# Reading a minibinder's interface with a CHAD domain-containing protein

The starting design is a three-helix, 94-residue minibinder set against a helical CHAD domain-containing protein from an Anaerolineales bacterium.

Target: MARLSQRNTSRRDRVEEVSFALGSLRSHLDVVELRLRQITGRVPGIASLAQPALDSVASMRLALSRARRALTLLAQDVDKALPSLD

Starting binder: MSSDRAERFERILDELPDRQGGAFDPGSPRQRRRVERAIEAIAEFIDAFERFREALDRIDDAASFRRAFREFARSVDRAQDKLIEVLEEAARDS

A model of the two together, with the target as the first chain:
Amino acid sequence: MARLSQRNTSRRDRVEEVSFALGSLRSHLDVVELRLRQITGRVPGIASLAQPALDSVASMRLALSRARRALTLLAQDVDKALPSLD
Amino acid sequence: MSSDRAERFERILDELPDRQGGAFDPGSPRQRRRVERAIEAIAEFIDAFERFREALDRIDDAASFRRAFREFARSVDRAQDKLIEVLEEAARDS
């Protein structure tokens, strides 16, 4: 009984799961972007090679922001159905 | 992530219905499984980024960089295709 209540309020919420996963991904993406910028100062002449990777990271940041919206809508529908069944 | 994949995400967003006008089937086991598959794809993204970050810490020449970026790009492409597939299935079933 108590376990269901704890699980229901915090971890059965699919919107929160999606938000946490995407937040974690964004943090990892931020670190990679920083390391790509640092490598251009650490390894002379590598900037032209690092630029396509930086462009890819920027493109992925935008795509994941869009994916957040789509996934949030999907997770909201799942969460609404769960509370109405109770 | 390629620009073609970004455009597919935009189409998915344009085609996903809102709550009142959409065709989503709330609470279906299929929709729940789709959210789970999407989270798994996100975990694959995270793994790809973490491995690339680790490689970047060791890189000191162009050849090593090219190899690491190629591996990163392949891993991200796989994860993105999985996520796009899940979302396209959701949009079609809506």

The binder's second helix runs along the target, flanked by the first and third, making mostly hydrophobic contacts. All structures and binding outcomes here are computed, not measured. Each mutant is compared with the parent sequence, meaning the best design so far.

## The flanks and the second helix

Does R19H+R66A+A90F raise binding?

Prediction: It doesn't; it lowers it sharply. Binder Ala66 gives up the arginine's contact with target Leu49, Phe90 reaches target Leu74, and position 19 stays out of contact. No single swap can be blamed.

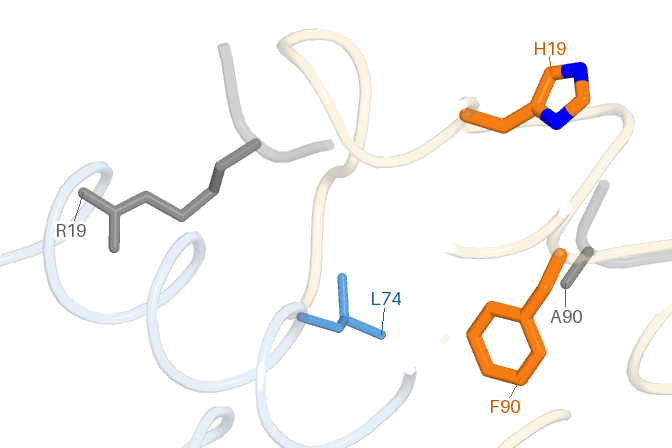
A90F and R19H with target Leu74, showing old side chains in gray, new ones in orange and target residues in blue. The close-ups each come from a single predicted structure, whose polar contacts are dashed; a bond that most other predictions lack is treated as absent in the text.

Does R32K+L56F+A90R favour or disfavour binding?

Prediction: It strongly disfavours it. Binder Lys32 puts a positive charge near target Arg14. Phe56 adds contact with target Ile39 and Arg90 with target Leu74, but binder Asp57 loses its salt bridge to target Arg35. Repulsion and crowding may both contribute.

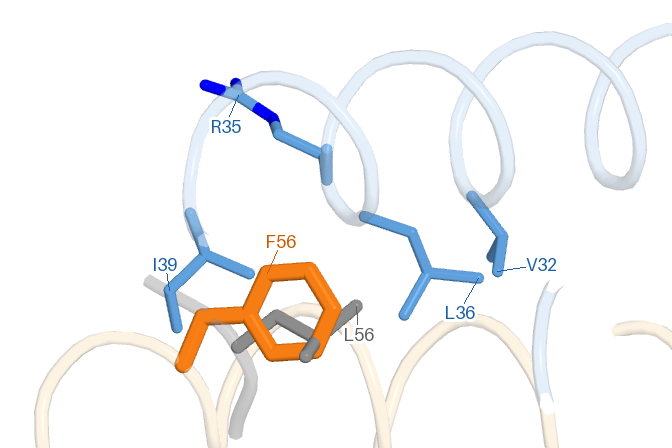
L56F beside target Val32, Arg35, Leu36 and Ile39.

Is the I39T+I42M+V76M mutant a poorer binder than the parent sequence?

Prediction: Yes, much poorer. Binder Ile39 rests on target Glu17 and Val18, whereas the smaller, polar threonine only grazes Val18. Both methionines keep their predecessors' contacts, making position 39 a plausible but unproven culprit.

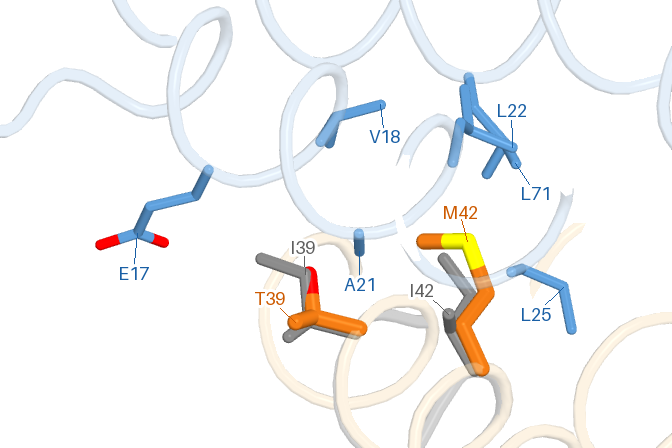
I42M and I39T with target Glu17, Val18, Ala21, Leu22 and Leu25.

What does I46F do to affinity?

Prediction: Lowers it greatly. Binder Ile46 fits against target Ser24, Leu25 and His28, and with phenylalanine no reliable binding arrangement emerges. The ring is probably too bulky.

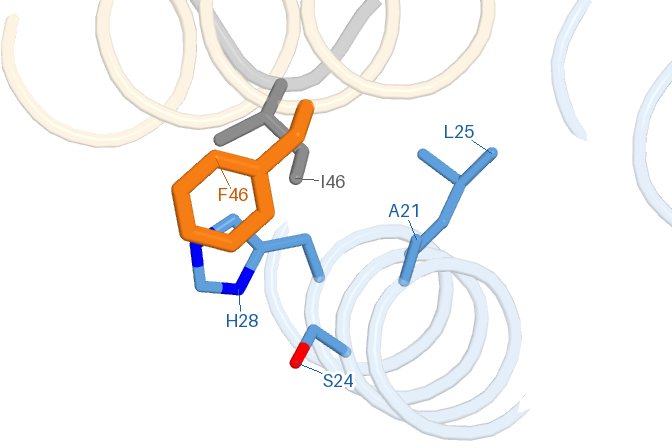
I46F near target Ala21, Ser24, Leu25 and His28.

Does R32L raise binding?

Prediction: It does. Binder Leu32 keeps the contact with target Val78 and also lies against target Arg14. Removing a positive charge near that arginine, while offering its carbon chain a nonpolar neighbour, probably helps. This mutant becomes the parent sequence.

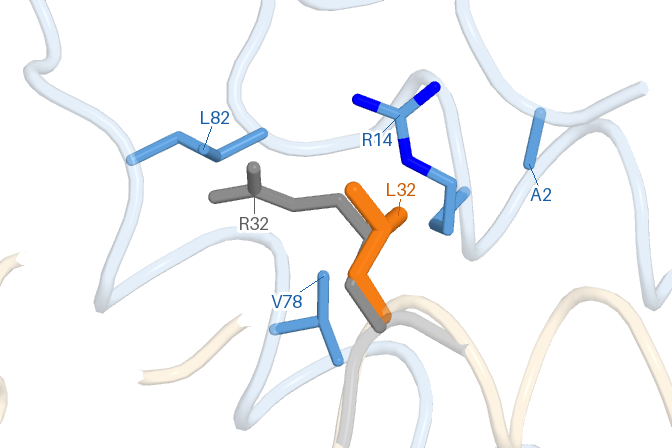
R32L with target Arg14, Val78 and Leu82.

Does F49L favour or disfavour binding?

Prediction: It does neither. Binder Leu49 retains target His28, Leu29 and Val32 but loses Leu25 and Met60, so the ring's extra reach seems dispensable. The parent sequence keeps Phe49.

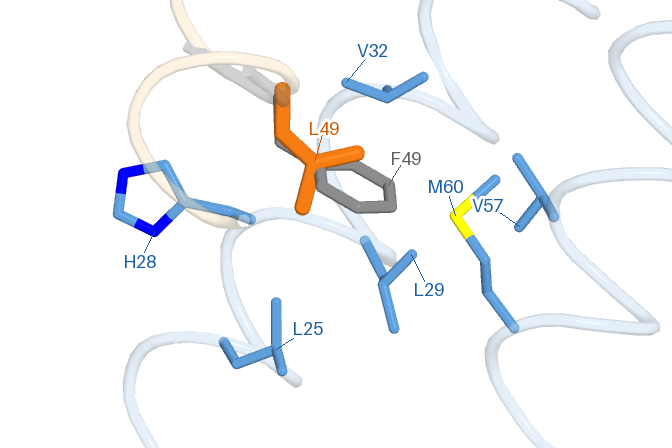
F49L among target Leu25, His28, Leu29, Val32 and Met60.

## Around the first helix

Is the P17S+P26G+L32D mutant a poorer binder than the parent sequence?

Prediction: No, an equivalent one. Binder Asp32 trades leucine's packing against target Arg14 for a salt bridge, perhaps an even exchange. Ser17 only brushes target Leu73, and Gly26 makes no lasting contact. None is carried forward.

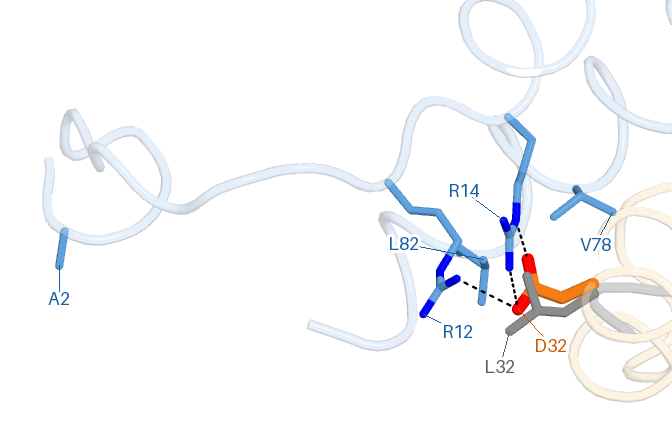
L32D with target Arg14, Val78 and Leu82.

What does G21E do to affinity?

Prediction: Nothing meaningful. Neither glycine nor glutamate at binder position 21 engages the target. Nearby contacts reshuffle, with binder Asp14 pairing with target Arg66, but Gly21 stays.

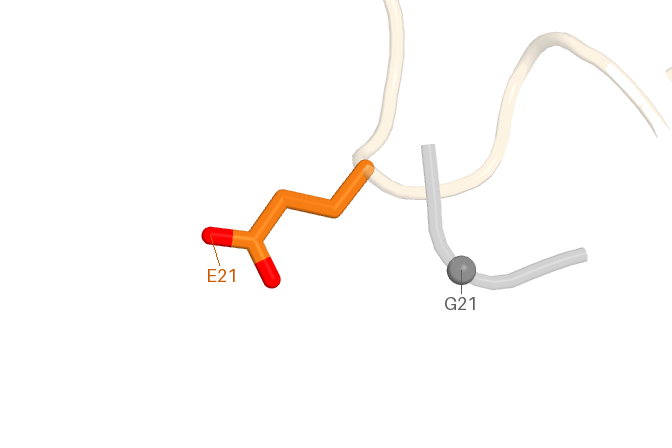
G21E, with no target residue close enough to draw.

Does E10I raise binding?

Prediction: It doesn't; binding is flat. Binder Glu10's salt bridge to target Arg66 disappears, and isoleucine merely skims that residue and Ala63. Binder Asp14 takes over the bridge, which may compensate. Glu10 stays.

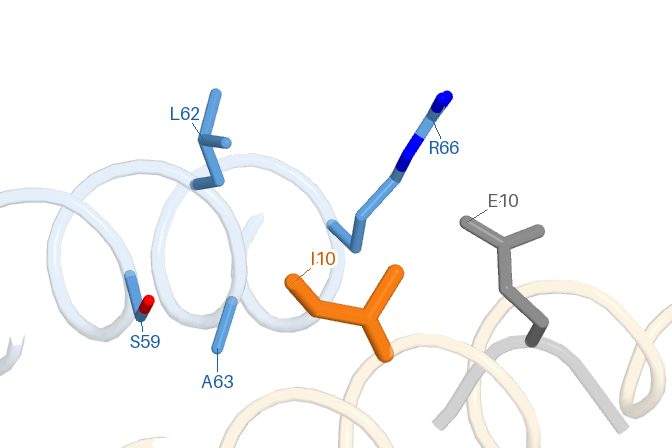
E10I near target Ala63 and Arg66.

## Along the second and third helices

Does I39T+F49I+R66M favour or disfavour binding?

Prediction: It strongly disfavours it. Binder Met66 still meets target Leu49, and Ile49 sheds target Leu25 and Met60, as the tolerated leucine did. Thr39 only grazes target Val18 and Ala21. Suspicion again falls on I39T, though it is never tested alone.

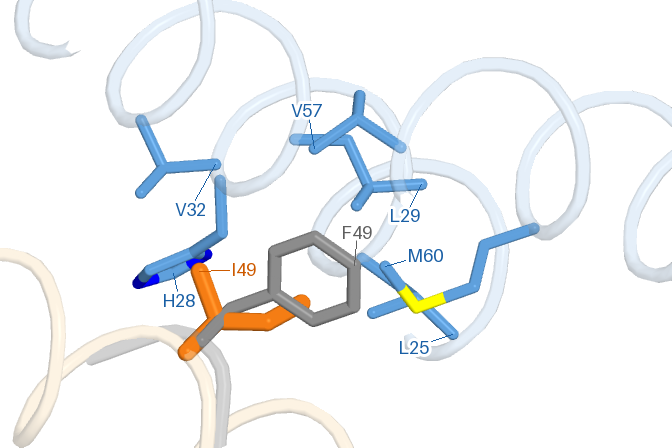
F49I among target Leu25, His28, Leu29, Val32 and Met60.

Is the L56I mutant a poorer binder than the parent sequence?

Prediction: No, an equivalent one. Binder Ile56 keeps the packing against target Arg35 and Leu36 and the backbone hydrogen bond to Arg42, adding Ile39. Either aliphatic shape seems to fit, and Leu56 stays.

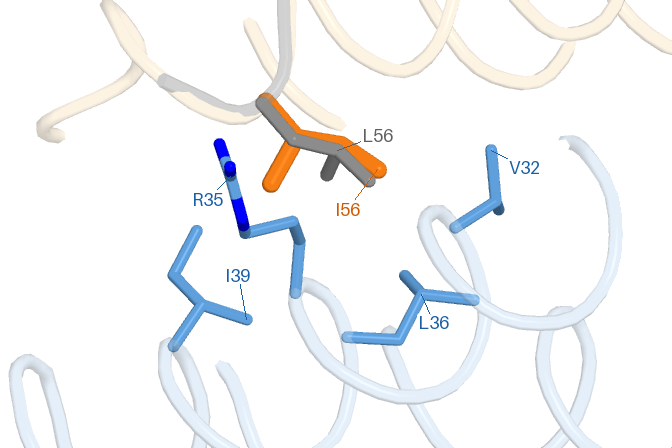
L56I beside target Arg35, Leu36 and Ile39.

What does L32A+E50K+F65L do to affinity?

Prediction: Lowers it greatly. Binder Ala32 loses target Arg14 and scarcely reaches Val78, while Leu65 loses target Leu36. Lys50 makes closer contact with target His28, but thinner packing at the other sites may outweigh that.

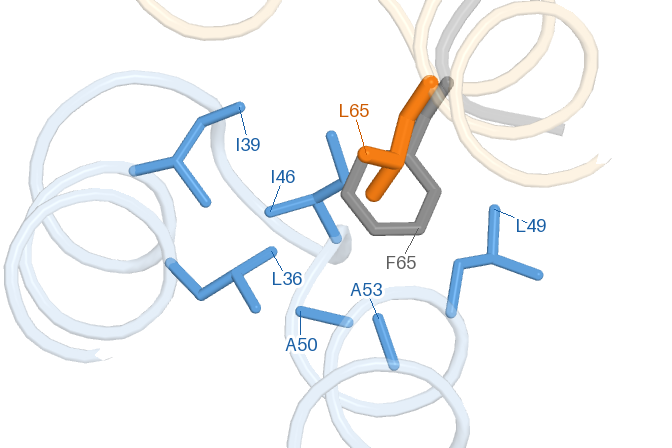
F65L with target Leu36, Ile46, Leu49 and Ala50.

Does F69Y raise binding?

Prediction: It doesn't; binding is flat. Binder Tyr69 keeps target Ala53 while losing Pro52 and Ser56, suggesting that those contacts matter little. Phe69 stays.

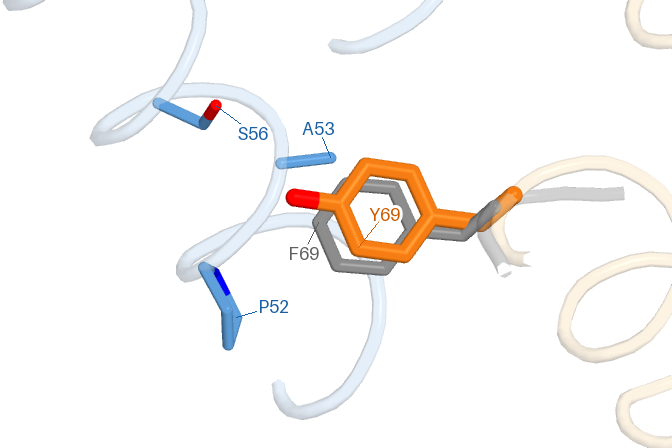
F69Y beside target Pro52, Ala53 and Ser56.

Does E36Y+F49P+R53Q favour or disfavour binding?

Prediction: It strongly disfavours it. Binder Tyr36 gains target Arg11 and Arg14, and Gln53 keeps target Val31, but Pro49 loses target Val32 and Met60. Proline lacks a backbone NH and may distort the helix, which would fit binder Ile42 losing target Ala21 and Leu25. Its share of the drop is uncertain.

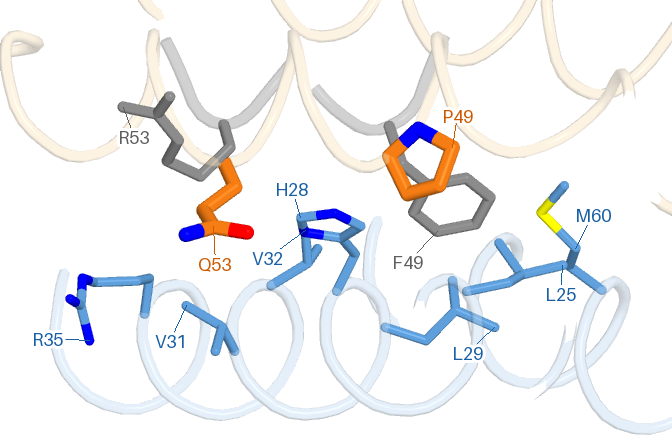
F49P and R53Q with target Leu25, His28, Val31, Val32 and Met60.

## Where the first and second helices meet the target

Is the Q20L+P26G+L32D mutant a poorer binder than the parent sequence?

Prediction: No, a better one. Binder Asp32 replaces packing with a salt bridge to target Arg14, which Gly26 now brushes. The pose shifts, bringing binder Phe9 onto target Leu25 and Met60, and binder Ala6 onto target Ser56. P26G+L32D gave no gain alongside P17S, so adding Leu20 or retaining Pro17 may matter. Leu20 has no lasting target contact, leaving its role unexplained. All three swaps enter the parent sequence.

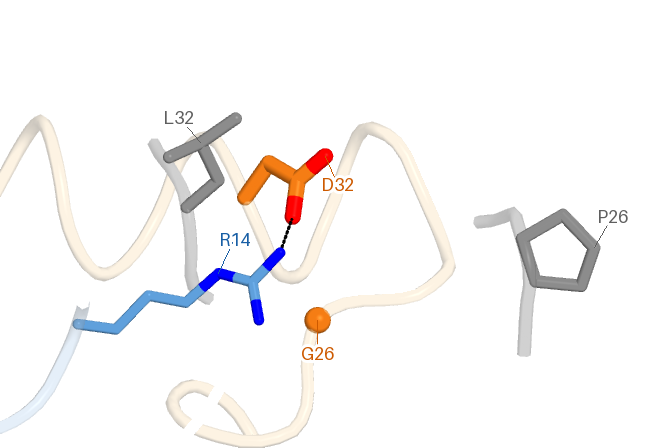
L32D and P26G beside target Arg14.

What does I46V do to affinity?

Prediction: Nothing meaningful. Binder Val46 loses target Ser24 but holds Leu25 and His28. This site apparently accepts a slightly smaller side chain far more readily than a ring. Ile46 stays.

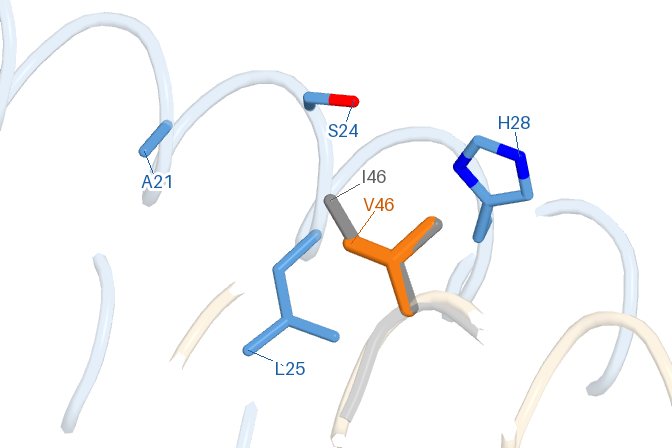
I46V near target Ser24, Leu25 and His28.

Does L13I+L16F+F24L raise binding?

Prediction: It doesn't; it lowers it. Binder Ile13 loses target Leu22 and Ala67, and Phe16 moves from target Leu71 to Val18 and Leu22. Leu24 loses target Val18, Leu71 and Leu74, plus a backbone hydrogen bond to Arg14. Together the swaps probably loosen the first helix's fit, and none is kept.

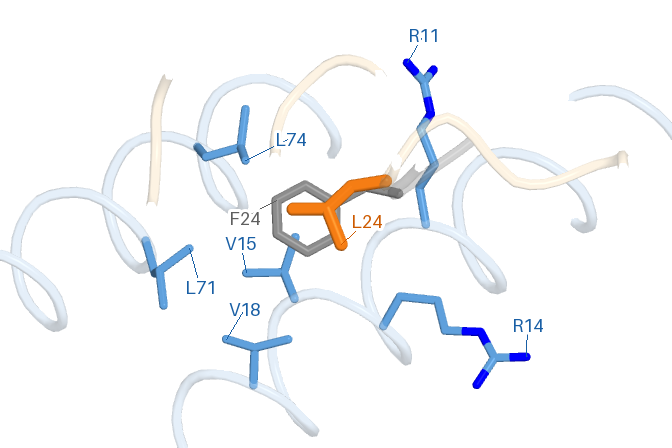
F24L with target Arg14, Val15, Val18, Leu71 and Leu74.

## What the target wants

The best design carries Q20L+P26G+R32D relative to the start and is predicted to bind better, with a confidently modelled interface.

Final binder: MSSDRAERFERILDELPDRLGGAFDGGSPRQDRRVERAIEAIAEFIDAFERFREALDRIDDAASFRRAFREFARSVDRAQDKLIEVLEEAARDS

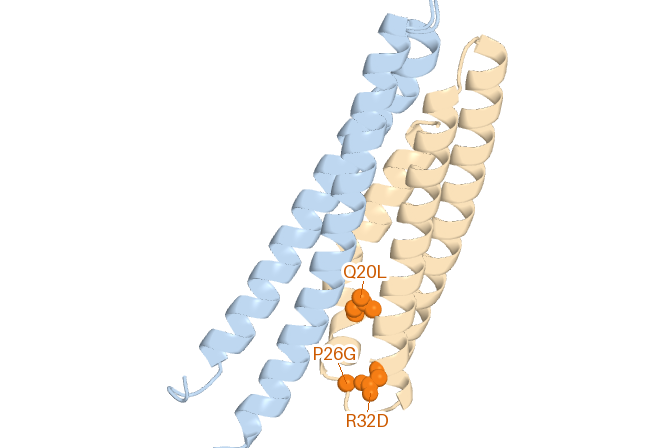
The final complex, with the target pale blue, the binder pale orange and side chains that differ from the start as orange spheres.

The predictions favour a hydrophobic stripe on the binder's second helix, where Ile39, Ile42, Ile46, Phe49 and Leu56 follow the target from Val18 to Leu36. Position 46 suits isoleucine or valine, 49 phenylalanine or leucine, and 56 leucine or isoleucine. On the flanks, the favoured design keeps binder Phe9, Leu13, Leu16 and Phe24 against the nonpolar surface that includes target Leu22, Leu64 and Leu71, and binder Phe65 against target Leu36.

Near target Arg14, the predictions favour leucine over arginine at binder position 32, and aspartate in the company of Leu20 and Gly26. Binder Asp14, Asp25 and Asp57 complement target Arg66, Arg11 and Arg35, respectively.

The clearest thing to avoid is phenylalanine at binder position 46. Threonine at 39, proline at 49, lysine or alanine at 32 and smaller side chains at 24 or 65 also look unfavourable, though that evidence comes only from combined swaps.